Client: The target is an HTH-type transcriptional regulator from Bradymonadales.

Target sequence: MRGYNYRTDDQDDAFDRLPAWESLVVEGVGEVIEFWGFKRNMGRVWGLLYLRDQPMSAAELQEALDLSKGAVSMITRDLEQWSVVERVRPAGQSIWHFVAKVDFVEMISRVLKEREQNLVERVKLGLADAERLAREAKADKAVIERIARMRRLADFMDQALSVFLRTARLDVSKTREVLK

Starting minibinder: ERRRWSELSRRERRRVHRRTRRELDRFFAREIRKMRRSGDVSDDEIEEHRQFADLFMAGVDAFFEFAM

Consultant: All structures and binding outcomes here are computed predictions, not measurements.

Client: What happens to predicted binding if we go with E23D and E45V in the binder?

Consultant: It gets weaker. In the binder's first helix, Asp23 still touches target Thr167 and adds a hydrogen bond to it. In the second helix, Val45 stays against target Arg149 but cannot form the glutamate's salt bridge with target Arg152. That loss is the likelier cause, though the substitutions come together. The starting design remains the parent.

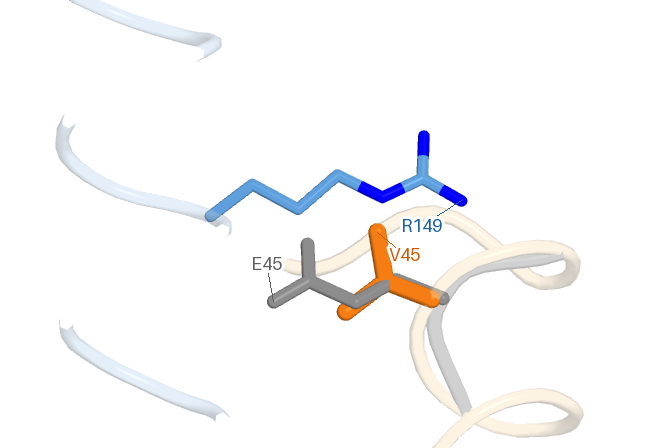
E45V beside target Arg149, with the old binder overlaid, the old side chain gray, the new one orange and target residues blue. Throughout, dashed lines are the polar contacts of just the one model drawn; only those that persist from model to model count as bonds in the text.

Client: Is the R19Y, L55R, F63V design predicted to bind worse than the parent?

Consultant: No, better. Tyr19 lies against target Thr167 and Val178, where arginine only grazed Thr167. Arg55 brushes target Phe35, where leucine had no lasting contact. Val63 meets target Ile108, whereas phenylalanine met Phe164, and binder Phe56 now reaches target Trp36. Broader nonpolar contact may explain the gain, with no substitution individually credited. This becomes the parent.

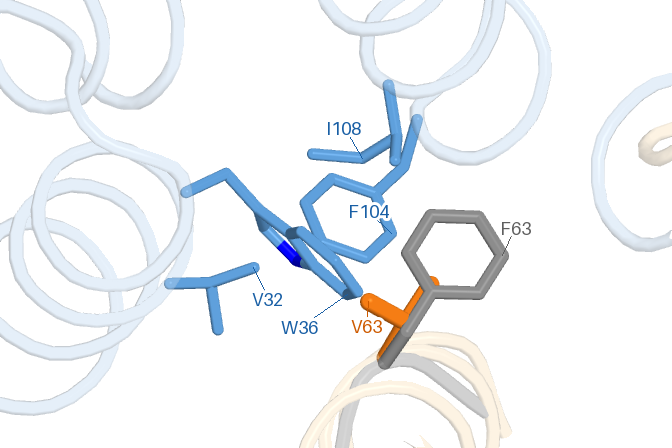
F63V among target Val32, Trp36, Phe104 and Ile108, with the old binder overlaid.

Client: Rate F28Y, D44S and F56N: helps, hurts or neutral?

Consultant: Hurts badly, by prediction, leaving no reliable bound structure to inspect. In the parent, Phe28 covers target Phe156 and Ala160, Asp44 just reaches target Arg149, and Phe56 nestles among target Trp36, Ala160, Leu161 and Phe164. A small, polar asparagine in that hydrophobic patch is my main suspect, although Tyr28's hydroxyl could also be unwelcome. The parent stays.

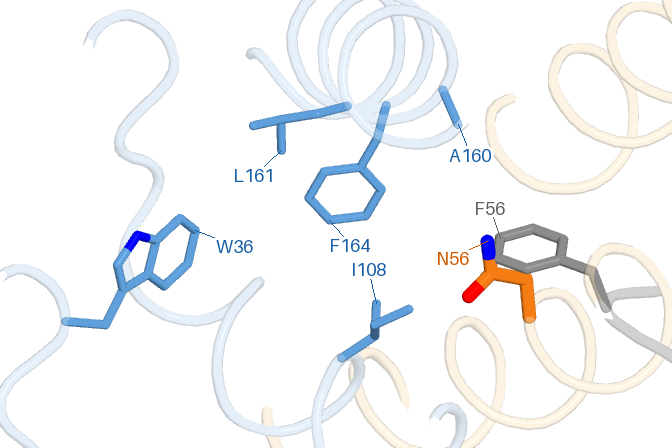
F56N with target Trp36, Ile108, Ala160, Leu161 and Phe164.

Client: Do R2M and R3M compromise recognition of the target?

Consultant: No, predicted recognition is about the same. Both sit in the binder's N-terminal loop. Met2 gives up a salt bridge with target Glu106 but also escapes the like charge of target Arg169, so the effects may cancel. Met3 touches target Thr175, where arginine skimmed Leu179. Neither is carried forward.

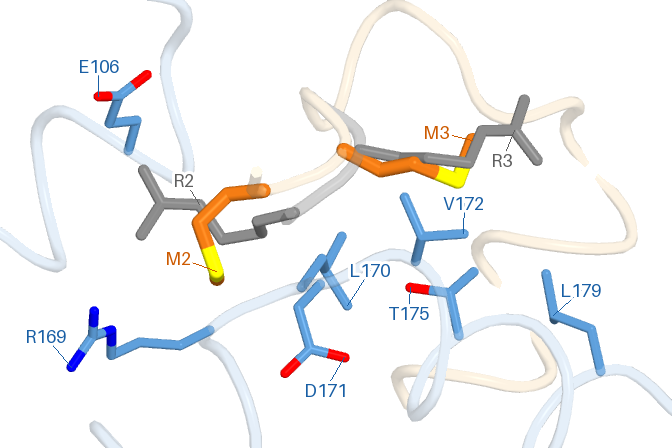
R2M and R3M near target Glu106, Arg169, Leu170, Asp171, Thr175 and Leu179.

Client: How do R3D and V16L look for binding?

Consultant: Unremarkable, with predicted binding essentially unchanged. Asp3 is as marginal as the arginine, only grazing target Val172. Leu16 trades valine's contacts with target Leu170 and Leu179 for Thr175. Nearby, binder Glu12 gains a salt bridge with target Arg176 while binder Arg2 loses its own. Contacts with the target's tail seem interchangeable here, and we keep the parent.

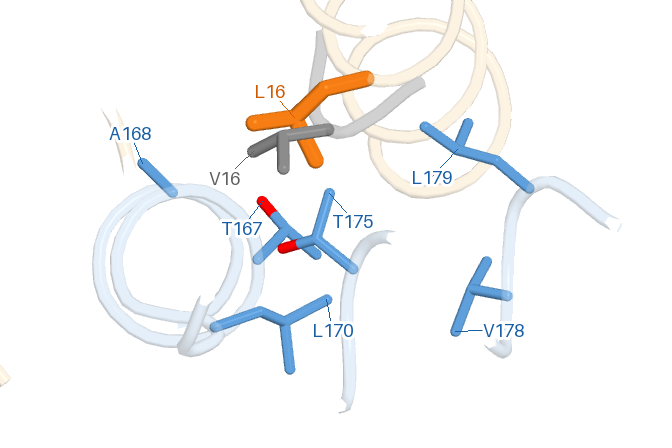
V16L near target Leu170, Thr175, Val178 and Leu179.

Client: If W5Y and H49Y were adopted, would they be worth keeping?

Consultant: No, predicted binding declines. Tyr5 retains the backbone hydrogen bond to target Asp103 and the contact with Val105, but no longer rests against Asp103. Tyr49 keeps histidine's target neighbors, Leu153 and Phe156, and adds Arg152. Binder Thr20 loses its hydrogen bond to target Thr167, but these mixed changes don't clearly explain the decline.

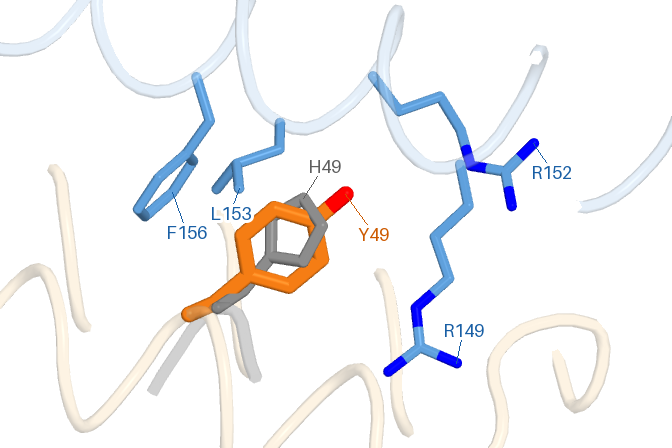
H49Y beside target Arg149, Arg152, Leu153 and Phe156.

Client: What happens to binding with R2K, F27L and F66M?

Consultant: Nothing much, in the prediction. Lys2 loses the salt bridge to target Glu106 and remains near Arg169. Leu27 lets go of target Phe156 but holds Gln159, Ala160 and Val163. Near the binder's C-terminus, Met66 loses target Val25 but holds Gly28, Val29 and Phe104. Both sites apparently tolerate a nonaromatic hydrophobic side chain. The parent is retained.

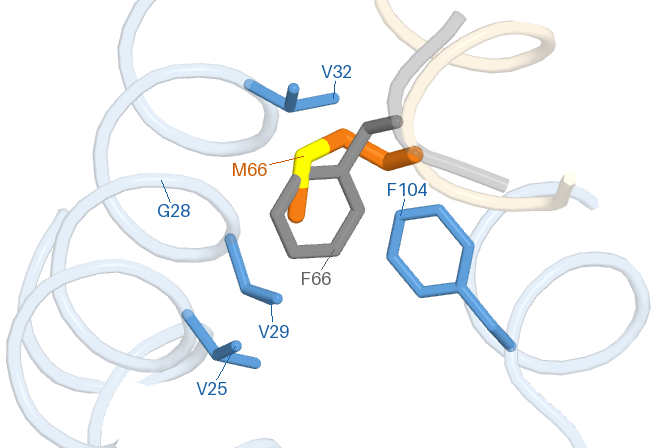
F66M among target Val25, Gly28, Val29, Val32 and Phe104.

Client: Is the S6D, E48R design worse at binding than the parent?

Consultant: No, it is predicted to be equivalent. Asp6 brings a like charge near target Asp103, but the hydrogen bond there uses the binder's backbone and survives. Arg48 abandons glutamate's salt bridge with target Arg149 and contact with Leu153. That bridge looks dispensable here, unless binder Phe52's new contact with target Ala160 compensates. We keep neither substitution.

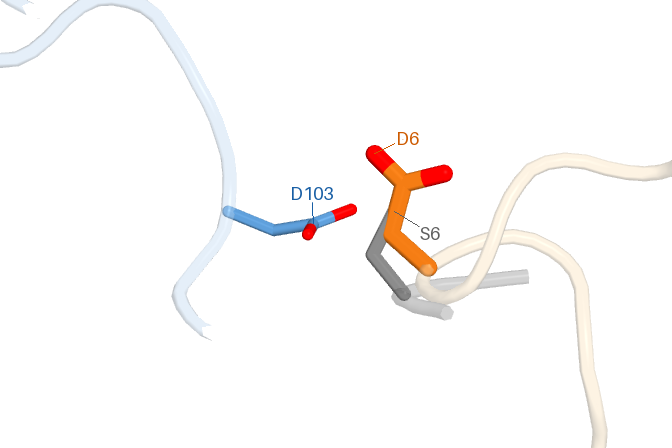
S6D next to target Asp103.

Client: Do F27M and F64Y help, hurt or make no difference?

Consultant: They help predicted binding. Flexible Met27 keeps phenylalanine's target partners: Phe156, Gln159, Ala160 and Val163. Tyr64 lies against target Phe164, where the old ring met Ala168, and binder Glu31 gains contact with target Gln159. A closer fit along this target helix is plausible, but either substitution could be responsible. Both enter the new parent.

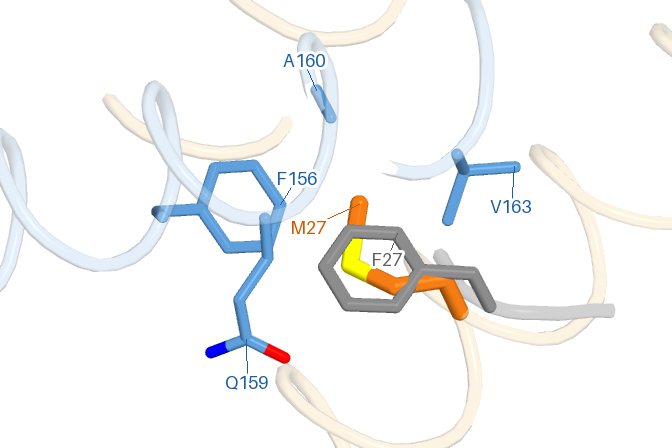
F27M against target Phe156, Gln159, Ala160 and Val163.

Client: Do E45W and R55I compromise recognition?

Consultant: Yes, predicted recognition suffers. Trp45 touches target Arg149 and Leu153 but forfeits the Arg152 salt bridge, as valine did, which suggests this position wants an acid. Ile55 loses arginine's light touch on target Phe35. Binder Glu48 also loses its salt bridge, and binder Phe56 its contact with target Trp36, so the cause may be shared. The parent stands.

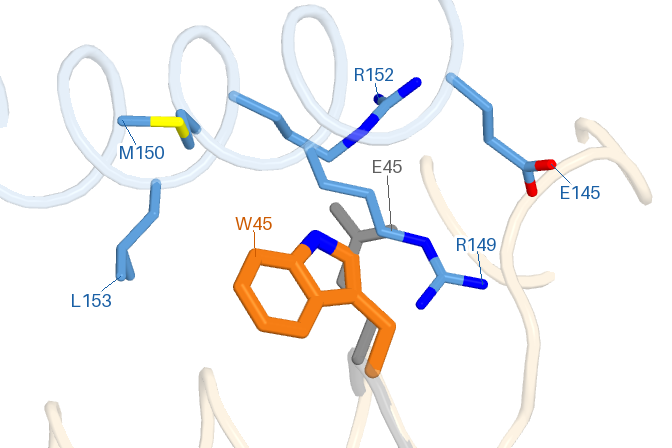
E45W near target Glu145, Arg149, Met150, Arg152 and Leu153.

Client: How do L24A, M27I and F66Y look?

Consultant: Very poor: predicted binding deteriorates sharply, and the binder cannot be placed with confidence. The parent's Leu24 and Met27 both cover target Ala160 and Val163. Alanine may leave a gap there, and beta-branched isoleucine may fit less well than leucine, methionine or phenylalanine. Tyr66 adds a hydroxyl where phenylalanine meets nonpolar target Val25, Val29 and Phe104. Any could contribute, and all are dropped.

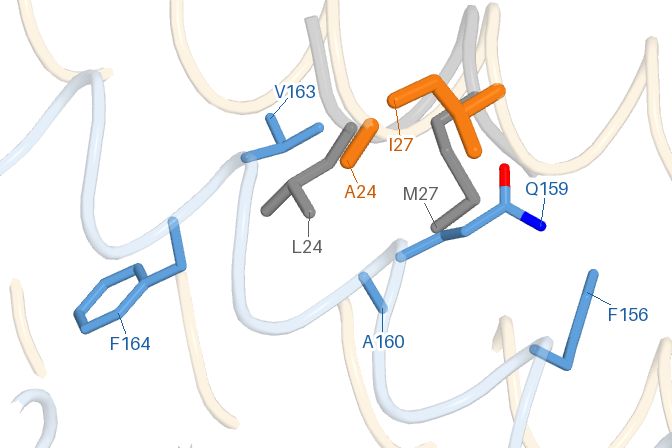
M27I and L24A with target Phe156, Gln159, Ala160, Val163 and Phe164.

Client: Would R2L, A53Y and G59D be worth keeping?

Consultant: No, binding is expected to decline. Leu2 preserves arginine's contacts with target Arg169, Leu170 and Asp171. Tyr53 adds bulk yet meets only target Phe156, as alanine did. Asp59 puts a charge against target Phe35, where glycine skimmed Phe35 and Trp36. Binder Phe28 and Val63 lose target Ala160 and Phe164, respectively. Since position 2 has tolerated change, I suspect crowding at 53 or 59.

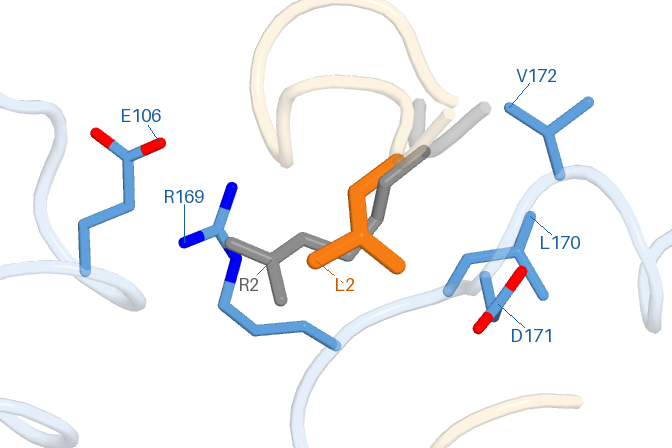
R2L near target Glu106, Arg169, Leu170, Asp171 and Val172.

Client: What happens if we go with Y19I, F56L and A58E?

Consultant: Predicted binding weakens, and the binder shifts on the target. Ile19 touches target Thr167, Leu170 and Leu179 but lacks tyrosine's hydrogen bond to Lys174. Glu58 loses alanine's faint contact with target Phe35. Leu56 only grazes target Ala160, giving up Trp36, Leu161 and Phe164. Together with the asparagine design, this suggests position 56 needs size as well as hydrophobicity. We stay with the parent.

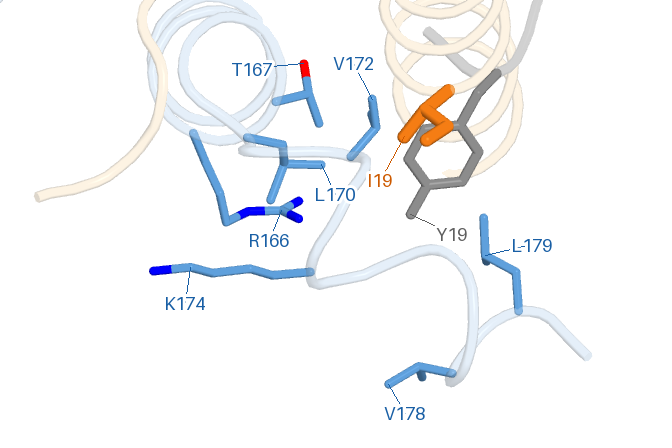
Y19I near target Thr167, Leu170, Lys174, Val178 and Leu179.

Client: Is the W5F, A62R design a worse binder than the parent?

Consultant: No, it is predicted to be better. Phe5 keeps tryptophan's contact with target Val105 and makes a backbone hydrogen bond to Asp103, which binder Arg4 and Ser6 also engage more closely. Arg62 reaches target Phe35, whereas alanine hardly met Val32, and arginine's long side chain can suit an aromatic face. Either region may supply the gain. This is the new parent.

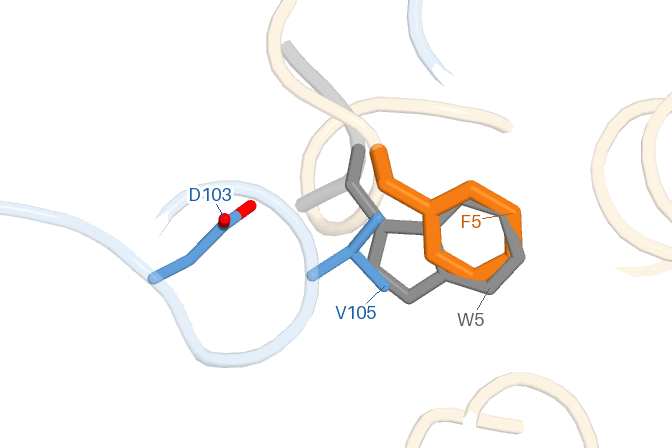
W5F beside target Asp103 and Val105.

Client: How do you rate R3K, S6A and R15A?

Consultant: Neutral, by prediction. Lys3 loses a faint contact with target Thr175, while Ala15 touches target Val178 where arginine had no stable partner. Ala6 loses serine's side-chain hydrogen bond to target Asp103 but keeps the backbone one, as aspartate did, suggesting the side chain matters little. The parent is unchanged.

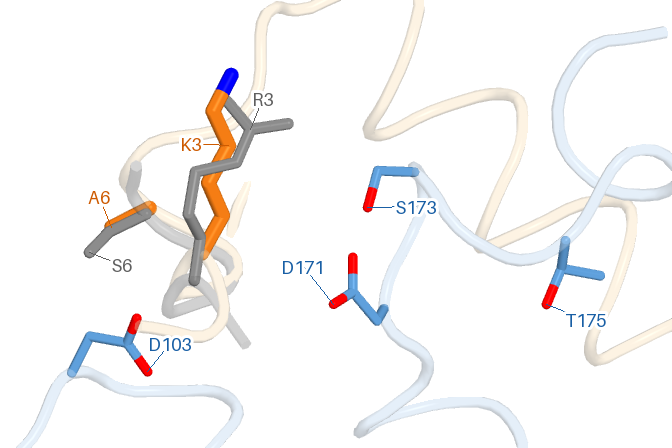
S6A and R3K with target Asp103, Asp171, Ser173 and Thr175.

Client: Which design is best overall?

Consultant: The current parent, carrying W5F, R19Y, F27M, L55R, A62R, F63V and F64Y. It is predicted to bind far better than the starting design, with a confidently modelled interface.

Final sequence: ERRRFSELSRRERRRVHRYTRRELDRMFAREIRKMRRSGDVSDDEIEEHRQFADRFMAGVDRVYEFAM

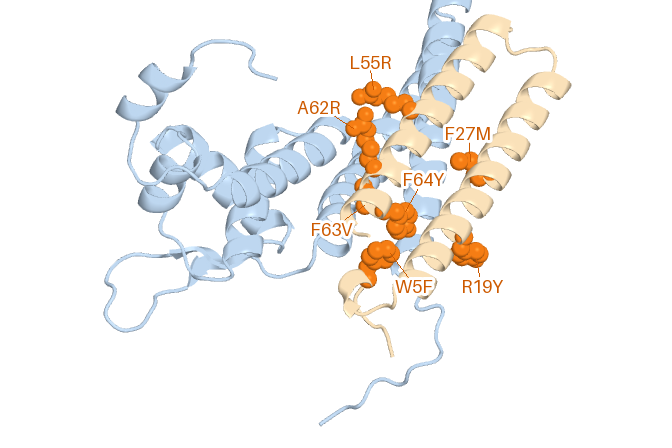
The final complex, with the target pale blue, the binder pale orange and side chains that differ from the start as orange spheres.

Client: What does this target want from a binder?

Consultant: The predictions favor hydrophobic cover along the target helix from Phe156 to Phe164, supplied by binder Leu24, Met27, Phe28, Phe52 and especially the large ring of Phe56. Binder Val60, Val63 and Phe66 extend that cover over target Trp36, Ile108, Phe104 and Val29, with Tyr64 against target Phe164.

Around this core, they favor binder Glu45 paired with target Arg152, Tyr19 at target Thr167, Arg55 and Arg62 against target Phe35, and a loop backbone that hydrogen-bonds to target Asp103, with binder Phe5 at target Val105. Binder positions 2, 3 and 6 appear permissive.

They argue against shrinking binder positions 24 and 56, adding polar groups at 28, 56 or 66, removing the acid at 45, and putting bulk or charge at 53 and 59. Every design combines substitutions, so these preferences for individual positions remain inferences.